Target, Drosophila melanogaster serine/threonine-protein kinase PLK4 (possibly a single domain): GPMGQNIPIKRINVPEIGIATELSHGVVQVQFYDGSVVSVIPSMQGGGITYTQPNGTSTHFGKGDDLPFPVRDRVGQIPNIQLKLKTAPLLGS

Starting nanobody: QVQLQESGGGLVQPGGSLRLSCAASGSNFSLLTMGWYRQDPGKGRELVALITTGGSTKYAGSVKGRFTISRDNAKNTVYLEMSSLKPEDTAVYYCNAVLSVLDTYPLNFWGQGTQVTVSS

In silico complex, binder last:
């Protein structure tokens, strides 16, 4: 599309969880303390969830896919994290 | 991580009333869309009523005017007030919570169910 890069626009430390980043175009990415990463992709960007294990292996889950318990647990924390991101200052402002 | 506990089921005569309760824990209750479903043995669950985070409600046609769903965010509880009960309302009633992640991935959580029996 016409947007080029998907770059960080907000980043916060979430105690006991990890680092949350909001990217341009609305992707929310959380790097957990164990090194795993969850990315939640808004519907306008294709939707779904990407889970990256600490070893770098990534799996994509579409709408309606069952989530393995470790992934489901992590994904369930994201709505609260998104609330915290709403009040965070933009990076480079 | 959302945990749901139903209560309030039981045996009641036709025309009677019951109030079901569902206490939620493990997530911010104000982010949950709450609902009640019911199920006969060997059949799928059917929606009875739901209430959104903003308080909007929807009902199955068969219960409209007789059942009322409500929520108390201070107590993390959703209620189903059932009146003018009929034998066909007999079922296991399940509390449901939906936590939407962004706008794209709903997570569903279910209680263990509470039996409602309407019999003379």
């Amino acid at each position: 599309g016409p947007m080029g890069q998907n770059i960080p626009i907000k980043r916060i430390n979430v105690p006991e969880i990890g680092i949350a980043t909001e990217l341009s175009h609305g992707v929310v990415q959380v790097q957990f303390y164990d090194g795993s990463v969850v990315s939640v992709i808004p519907s306008m960007q294709g939707g779904g969830i990407t889970y990256t294990q600490p070893n770098g292996t990534s799996t994509h889950f579409g709408k309606g896919d069952d989530l393995p318990f470790p992934v489901r647990d992590r994904v369930g924390q994201i709505p609260n994290i998104q609330l915290k991101l709403k009040t965070a200052p933009l990076l480079g402002s | 991580q959302v945990q749901l506990q139903e209560s309030g089921g039981g045996l009641v005569q036709p025309g009677g009333s019951l109030r079901l309760s569902c206490a939620a824990s493990g997530s911010n209750f104000s982010l949950l869309t709450m609902g009640w479903y019911r199920q006969d043995p060997g059949k799928g669950r059917e929606l009875v009523a739901l209430i959104t985070t903003g308080g909007s409600t929807k009902y199955a046609g068969s219960v409209k005017g007789r059942f009322t769903i409500s929520r108390d965010n201070a107590k993390n509880t959703v209620y189903l007030e059932m009146s003018s009960l009929k034998p066909e309302d007999t079922a296991v009633y399940y509390c449901n919570a939906v936590l939407s992640v962004l706008d794209t991935y709903p997570l569903n959580f279910w209680g263990q169910g509470t039996q409602v029996t309407v019999s003379s």

The site on PLK4 spans helical residues between Arg72 and Leu83, strand residues including Val28, Val40 and Ile49, and loops bearing Ser43, Lys63 and Leu67. The nanobody reaches it mainly through CDR3, with help from CDR1. Numbering is sequential along each chain, not by an antibody scheme. All structures and binding changes are computed predictions, not measurements. Each design modifies the best so far, called the working design, and a substitution is kept only where stated.

Problem: What happens when nanobody leucine 99, in CDR3, changes to proline?

Solution: Predicted affinity decreases. Leu99 rests against the target's helical Gly76 and Pro79, while the variant cannot be placed reliably. Proline has less reach and constrains the backbone, and either could disturb this fit.

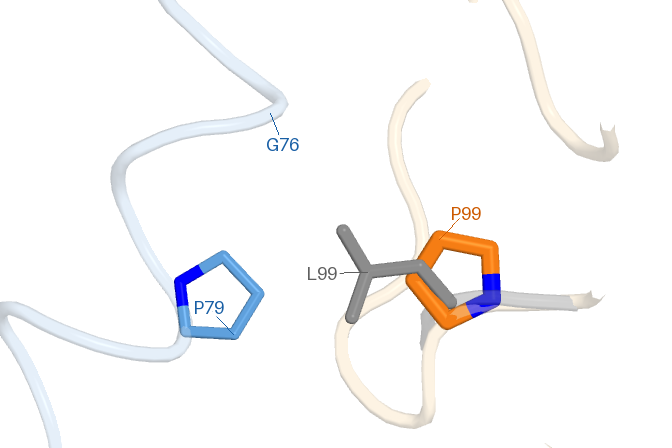
Leucine 99 to proline near target Gly76 and Pro79, with the old side chain gray, the new one orange and target residues blue. Here and below, any dashes link polar atoms that lie close in one sampled model; the description keeps to bonds found in a majority of the models.

Problem: How does changing CDR3 tyrosine 105 to phenylalanine affect the design?

Solution: Predicted affinity is essentially unchanged, so tyrosine stays. Both rings lie against target Ile49, Gly62, Lys63 and Leu67. Tyrosine's hydrogen bond to the target's Asp65 backbone disappears, while nanobody Thr104 gains one to the target's Gly48 backbone. The hydroxyl seems dispensable, or its loss is offset.

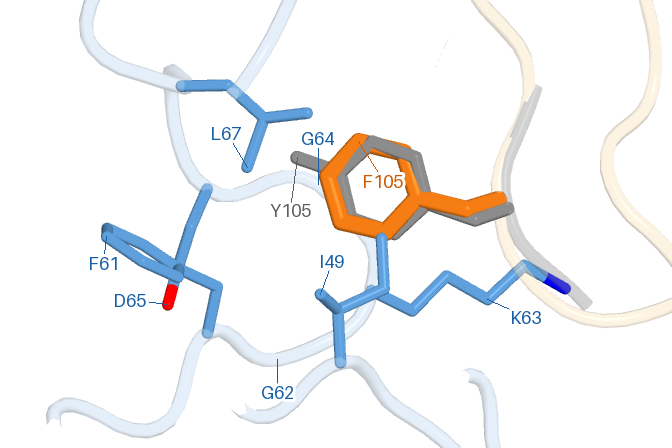
Tyrosine 105 to phenylalanine near target Ile49, Lys63, Asp65 and Leu67.

Problem: What follows from changing CDR3 threonine 104 to glutamine?

Solution: The modelled interaction gets weaker. Thr104 hydrogen-bonds to the target's Ile41 backbone and touches Pro42, Ser43 and Gly47. Glutamine's placement is uncertain, but its polar group may extend too far to reproduce that bond.

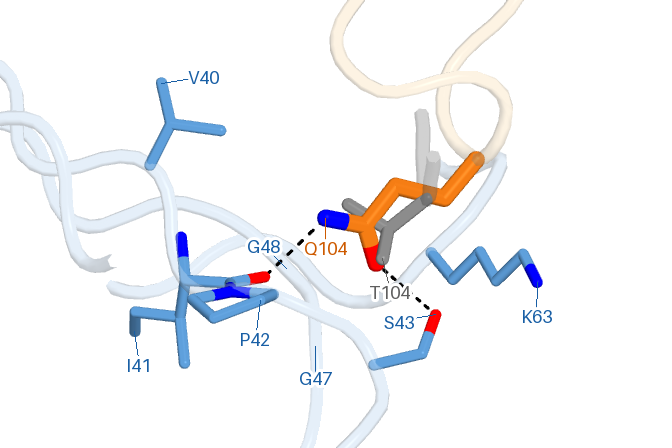
Threonine 104 to glutamine near target Ile41, Pro42, Ser43 and Gly47.

Problem: How do leucine 31 to isoleucine in CDR1 and aspartate 103 to asparagine in CDR3 fare together?

Solution: The design ranks worse. Leu31 covers target Pro79, Asn80 and Leu83, and Asp103 hydrogen-bonds to both the backbone and side chain of target Ser43. No dependable complex emerges. Altered branching at 31 or the loss of a charged acceptor at 103 could be responsible.

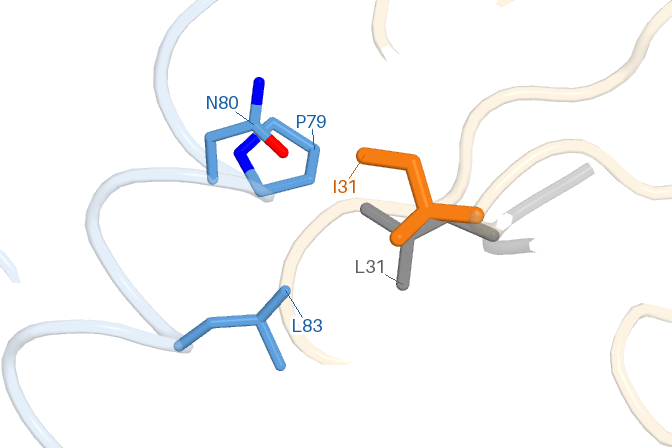
Leucine 31 to isoleucine near target Pro79, Asn80 and Leu83.

Problem: What is the effect of changing CDR3 leucine 102 to tryptophan?

Solution: Predicted affinity falls. Leu102 nestles among target Val28, Val40, Pro42 and Gln82. Tryptophan is also hydrophobic but may be too bulky here, although its contacts cannot be assigned with confidence.

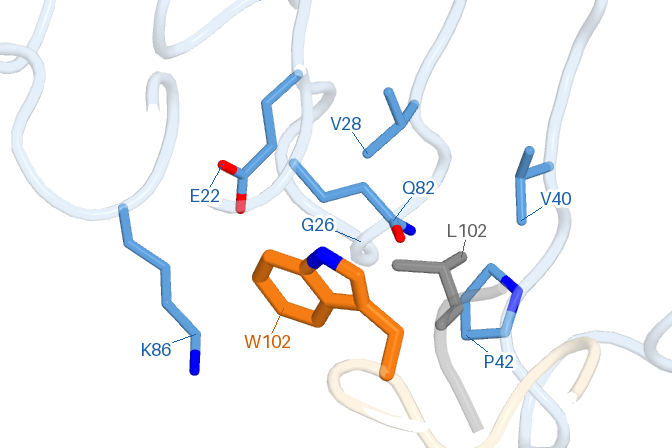
Leucine 102 to tryptophan near target Val28, Val40, Pro42 and Gln82.

Problem: What happens when nanobody tyrosine 105 changes to arginine?

Solution: The substitution is predicted to impair binding, and the binding geometry becomes uncertain. Arginine would bring positive charge where the ring meets target Ile49, Leu67 and Lys63, plausibly a poor match for nonpolar surface beside another positive charge.

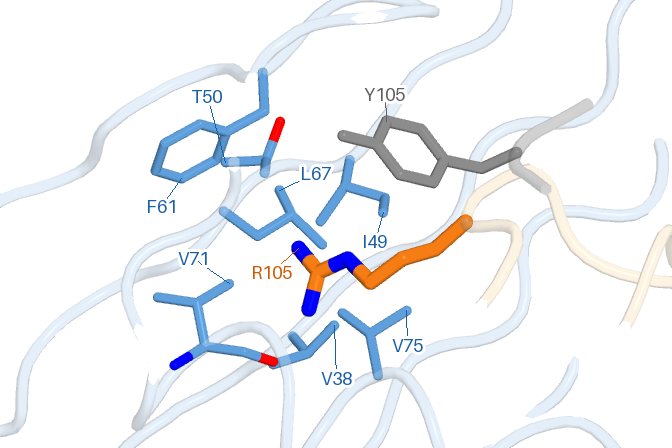
Tyrosine 105 to arginine near target Ile49, Phe61 and Leu67.

Problem: What comes of pairing asparagine 108 to aspartate with phenylalanine 109 to valine, both in CDR3?

Solution: Predicted affinity decreases. The backbone of Asn108 hydrogen-bonds to target Arg72, and Phe109 leans on the same arginine. Aspartate might seem a natural partner for it, but the variant gives no trustworthy arrangement to show a salt bridge. Its effect cannot be separated from losing the ring.

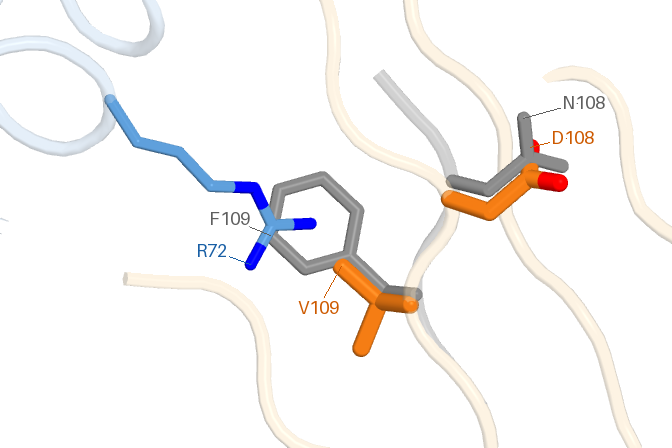
Asparagine 108 to aspartate and phenylalanine 109 to valine near target Arg72.

Problem: How does the design respond to nanobody tyrosine 105 to lysine?

Solution: It ranks worse, with no reliable placement on the target. Lysine gives up the ring that covers target Ile49 and Leu67. Like arginine, it suggests that positive charge suits this spot poorly.

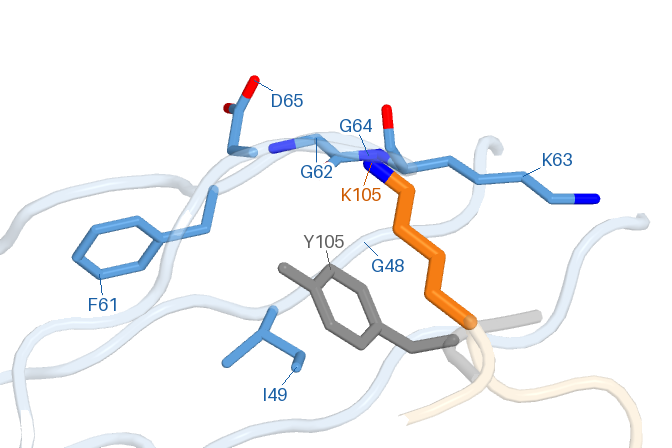
Tyrosine 105 to lysine near target Ile49, Phe61 and Lys63.

Problem: What results from changing nanobody asparagine 108 to arginine?

Solution: Predicted affinity rises, and Arg108 enters the working design. Its backbone keeps the hydrogen bond to target Arg72. Elsewhere, nanobody Leu107 gains contact with Arg72, and the Asp103 backbone bonds to target Ser43. Nanobody Thr104 trades its Ser43 contact for a hydrogen bond to the target's Gly48 backbone. The new side chain gains no partner, so the benefit may come from CDR3 settling differently.

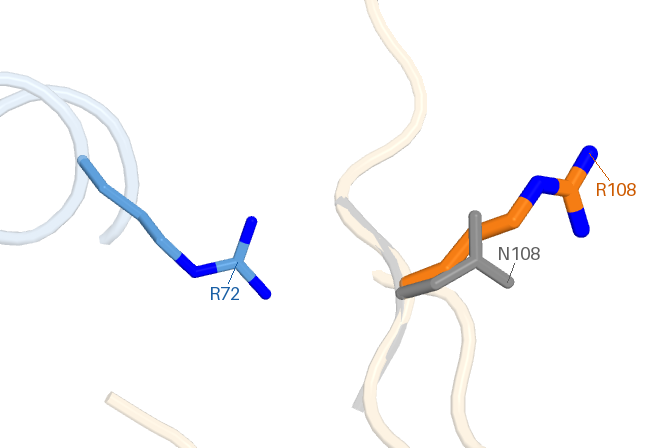
Asparagine 108 to arginine near target Arg72.

Problem: What does nanobody tyrosine 105 to aspartate do?

Solution: Predicted affinity falls sharply, and the complex is poorly defined. Although target Lys63 is nearby, a short, charged side chain probably cannot replace the ring's packing against Ile49 and Leu67.

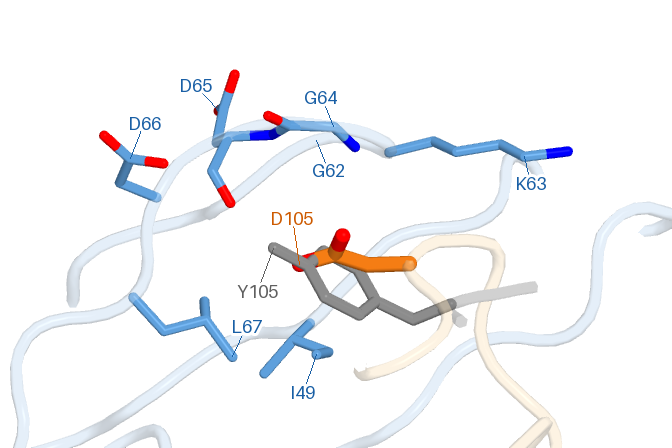
Tyrosine 105 to aspartate near target Ile49, Lys63, Asp65 and Leu67.

Problem: How does nanobody threonine 104 to valine fare?

Solution: The modelled interaction gets weaker. In the working design, Thr104 hydrogen-bonds to the backbones of target Ile41 and Gly48. Valine has a similar shape but no hydroxyl. Its position is uncertain, yet this result and glutamine's suggest a need for a short hydrogen-bonding side chain.

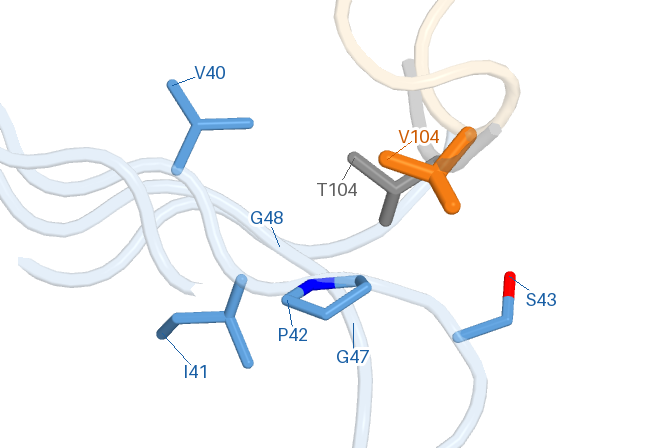
Threonine 104 to valine near target Ile41 and Gly48.

Problem: What happens when the nanobody combines leucine 99 to methionine with tyrosine 105 to leucine?

Solution: The design ranks far worse and yields no credible docked structure. Both replacements are nonpolar, but they reshape the surfaces facing target Gly76 and Pro79 at position 99, and Ile49 and Leu67 at 105. Hydrophobicity alone appears insufficient, though neither substitution can be singled out.

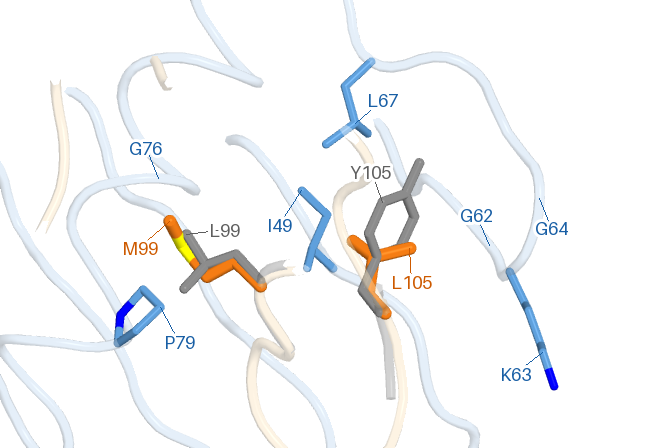
Leucine 99 to methionine and tyrosine 105 to leucine near target Gly76, Pro79, Ile49 and Leu67.

Problem: What is the outcome of changing CDR3 valine 101 to isoleucine?

Solution: Predicted affinity decreases greatly. Val101 sits among target Val40, Val75, Ile78 and Pro79. The variant's arrangement is unresolved, but this hydrophobic pocket may lack room for even one more carbon.

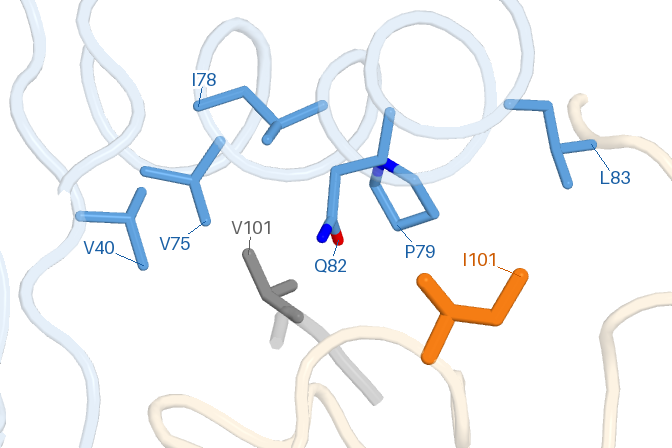
Valine 101 to isoleucine near target Val40, Val75, Ile78 and Pro79.

Problem: How do CDR1 leucine 31 to alanine and CDR3 leucine 107 to phenylalanine act together?

Solution: The modelled interaction gets much weaker, leaving the new contacts in doubt. Alanine would cover less of target Pro79, Asn80 and Leu83, while phenylalanine might crowd Arg72 and Val75, where Leu107 rests. Either or both could explain the loss.

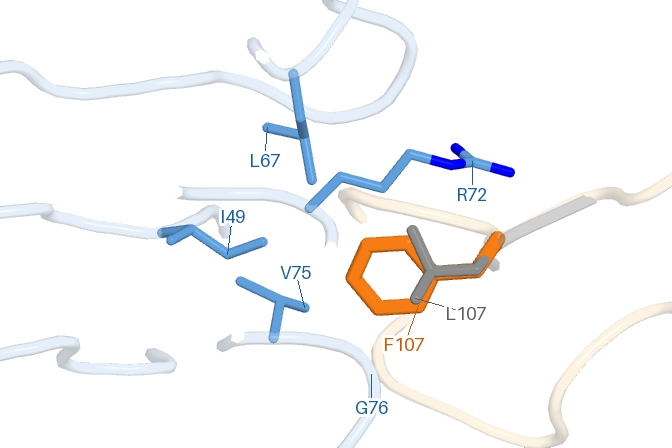
Leucine 107 to phenylalanine near target Arg72 and Val75.

Problem: What follows from changing nanobody leucine 107 to tyrosine?

Solution: This is predicted to impair binding severely, and no dependable placement emerges. With only one substitution involved, the result suggests that the space beside target Arg72 and Val75 suits leucine better than a large, rigid ring.

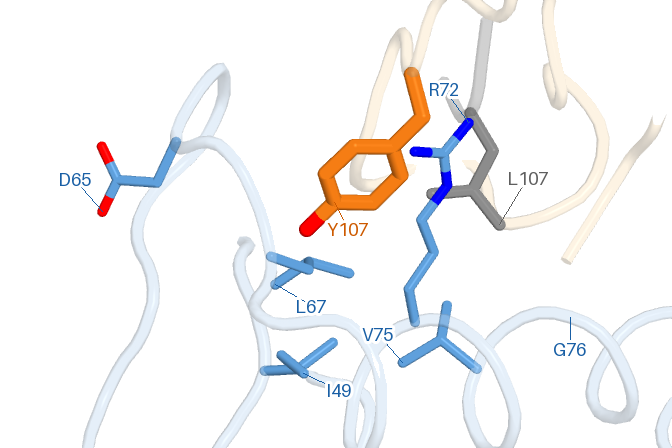
Leucine 107 to tyrosine near target Arg72 and Val75.

Problem: What comes of combining serine 100 to glutamate with tyrosine 105 to methionine, both in CDR3?

Solution: Predicted affinity increases, and the working design takes both substitutions. Glu100, like serine, only grazes target Pro79. Met105 keeps contact with target Ile49, Lys63 and Leu67 and reaches Phe61, giving up Gly62 and the bond to Asp65. Nanobody Asp103 also gains packing against target Ser43. Flexible, nonpolar methionine may conform well to this patch, but the gain belongs to the pair.

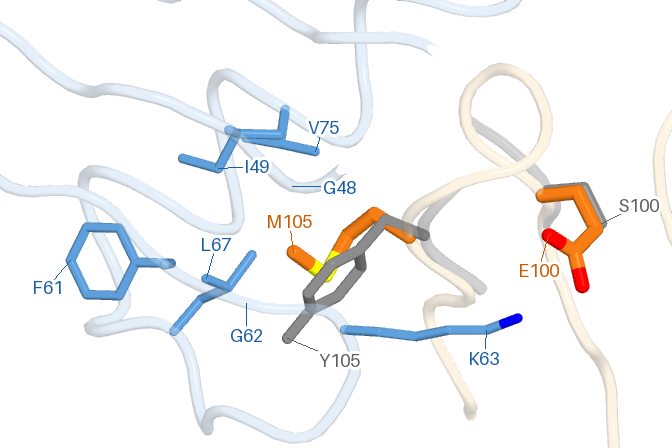
Tyrosine 105 to methionine and serine 100 to glutamate, with target Ile49, Phe61, Lys63 and Leu67.

Problem: How does changing CDR3 proline 106 to lysine affect the design?

Solution: Predicted affinity rises markedly, and Lys106 joins the working design. Pro106 touches target Lys63, whereas lysine has no lasting target contact. Nanobody Thr104 now packs against target Val40 and Gly48 but loses its Gly48 hydrogen bond, and nanobody Leu102 leaves target Pro42. These shifts do not clearly explain the gain, though removing proline may let the loop relax.

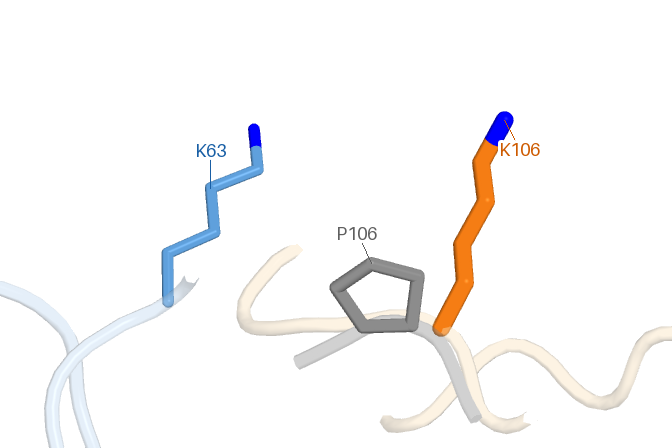
Proline 106 to lysine near target Lys63.

Problem: What happens when nanobody valine 101 changes to tyrosine?

Solution: The design ranks far worse and cannot be positioned with confidence. Tyrosine is much larger than the valine enclosed by target Val40, Val75, Ile78 and Pro79. As with isoleucine, overfilling is the likely cause.

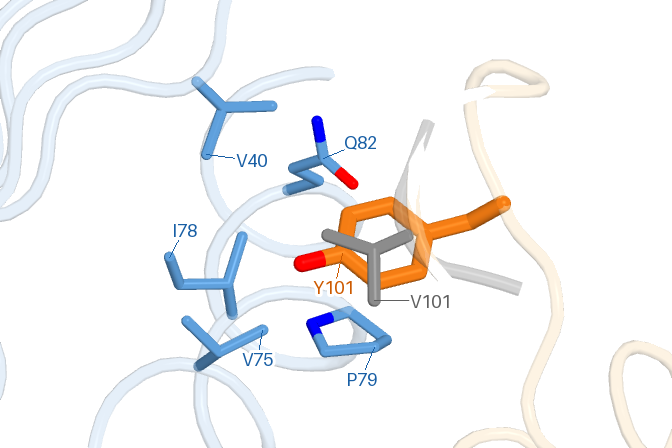
Valine 101 to tyrosine near target Val40, Val75, Ile78 and Pro79.

The best design carries serine 100 to glutamate, tyrosine 105 to methionine, proline 106 to lysine and asparagine 108 to arginine. It ranks far better than the start, and its interface is predicted with confidence.

Final nanobody: QVQLQESGGGLVQPGGSLRLSCAASGSNFSLLTMGWYRQDPGKGRELVALITTGGSTKYAGSVKGRFTISRDNAKNTVYLEMSSLKPEDTAVYYCNAVLEVLDTMKLRFWGQGTQVTVSS

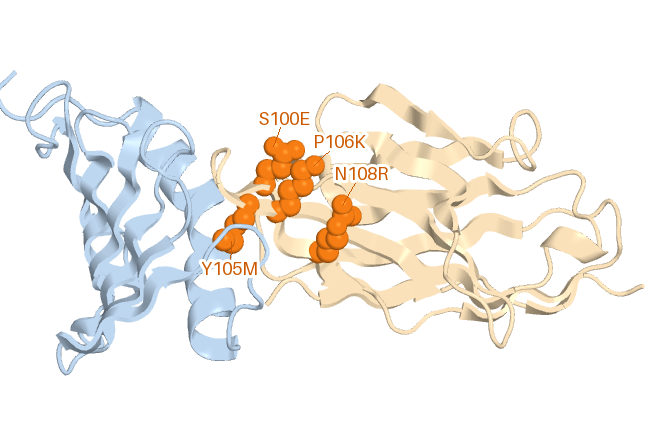
The final complex, with the target pale blue, the nanobody pale orange and side chains that differ from the start as orange spheres.

Against this target, the predictions favor closely fitted nonpolar side chains. Nanobody Val101 occupies the pocket of target Val40, Val75, Ile78 and Pro79, and Leu102 meets Val28, Val40 and Gln82. Nanobody Leu31, Leu99 and Leu107 cover the helical surface between target Arg72 and Leu83. Position 105 faces target Ile49 and Leu67 and accepts tyrosine, phenylalanine or, alongside Glu100, methionine.

Hydrogen bonds complete the modelled interface: nanobody Asp103 to target Ser43, Thr104 to the Ile41 backbone, Asn28 to Asn80, and the Arg108 backbone to Arg72. Lys106 and Arg108 are favored even though their side chains have no steady target partner, possibly through effects on loop shape.

The predictions argue against added bulk at nanobody positions 101, 102 and 107, proline at 99 or 106, charge of either sign at 105, and lengthening Thr104 or removing its hydroxyl.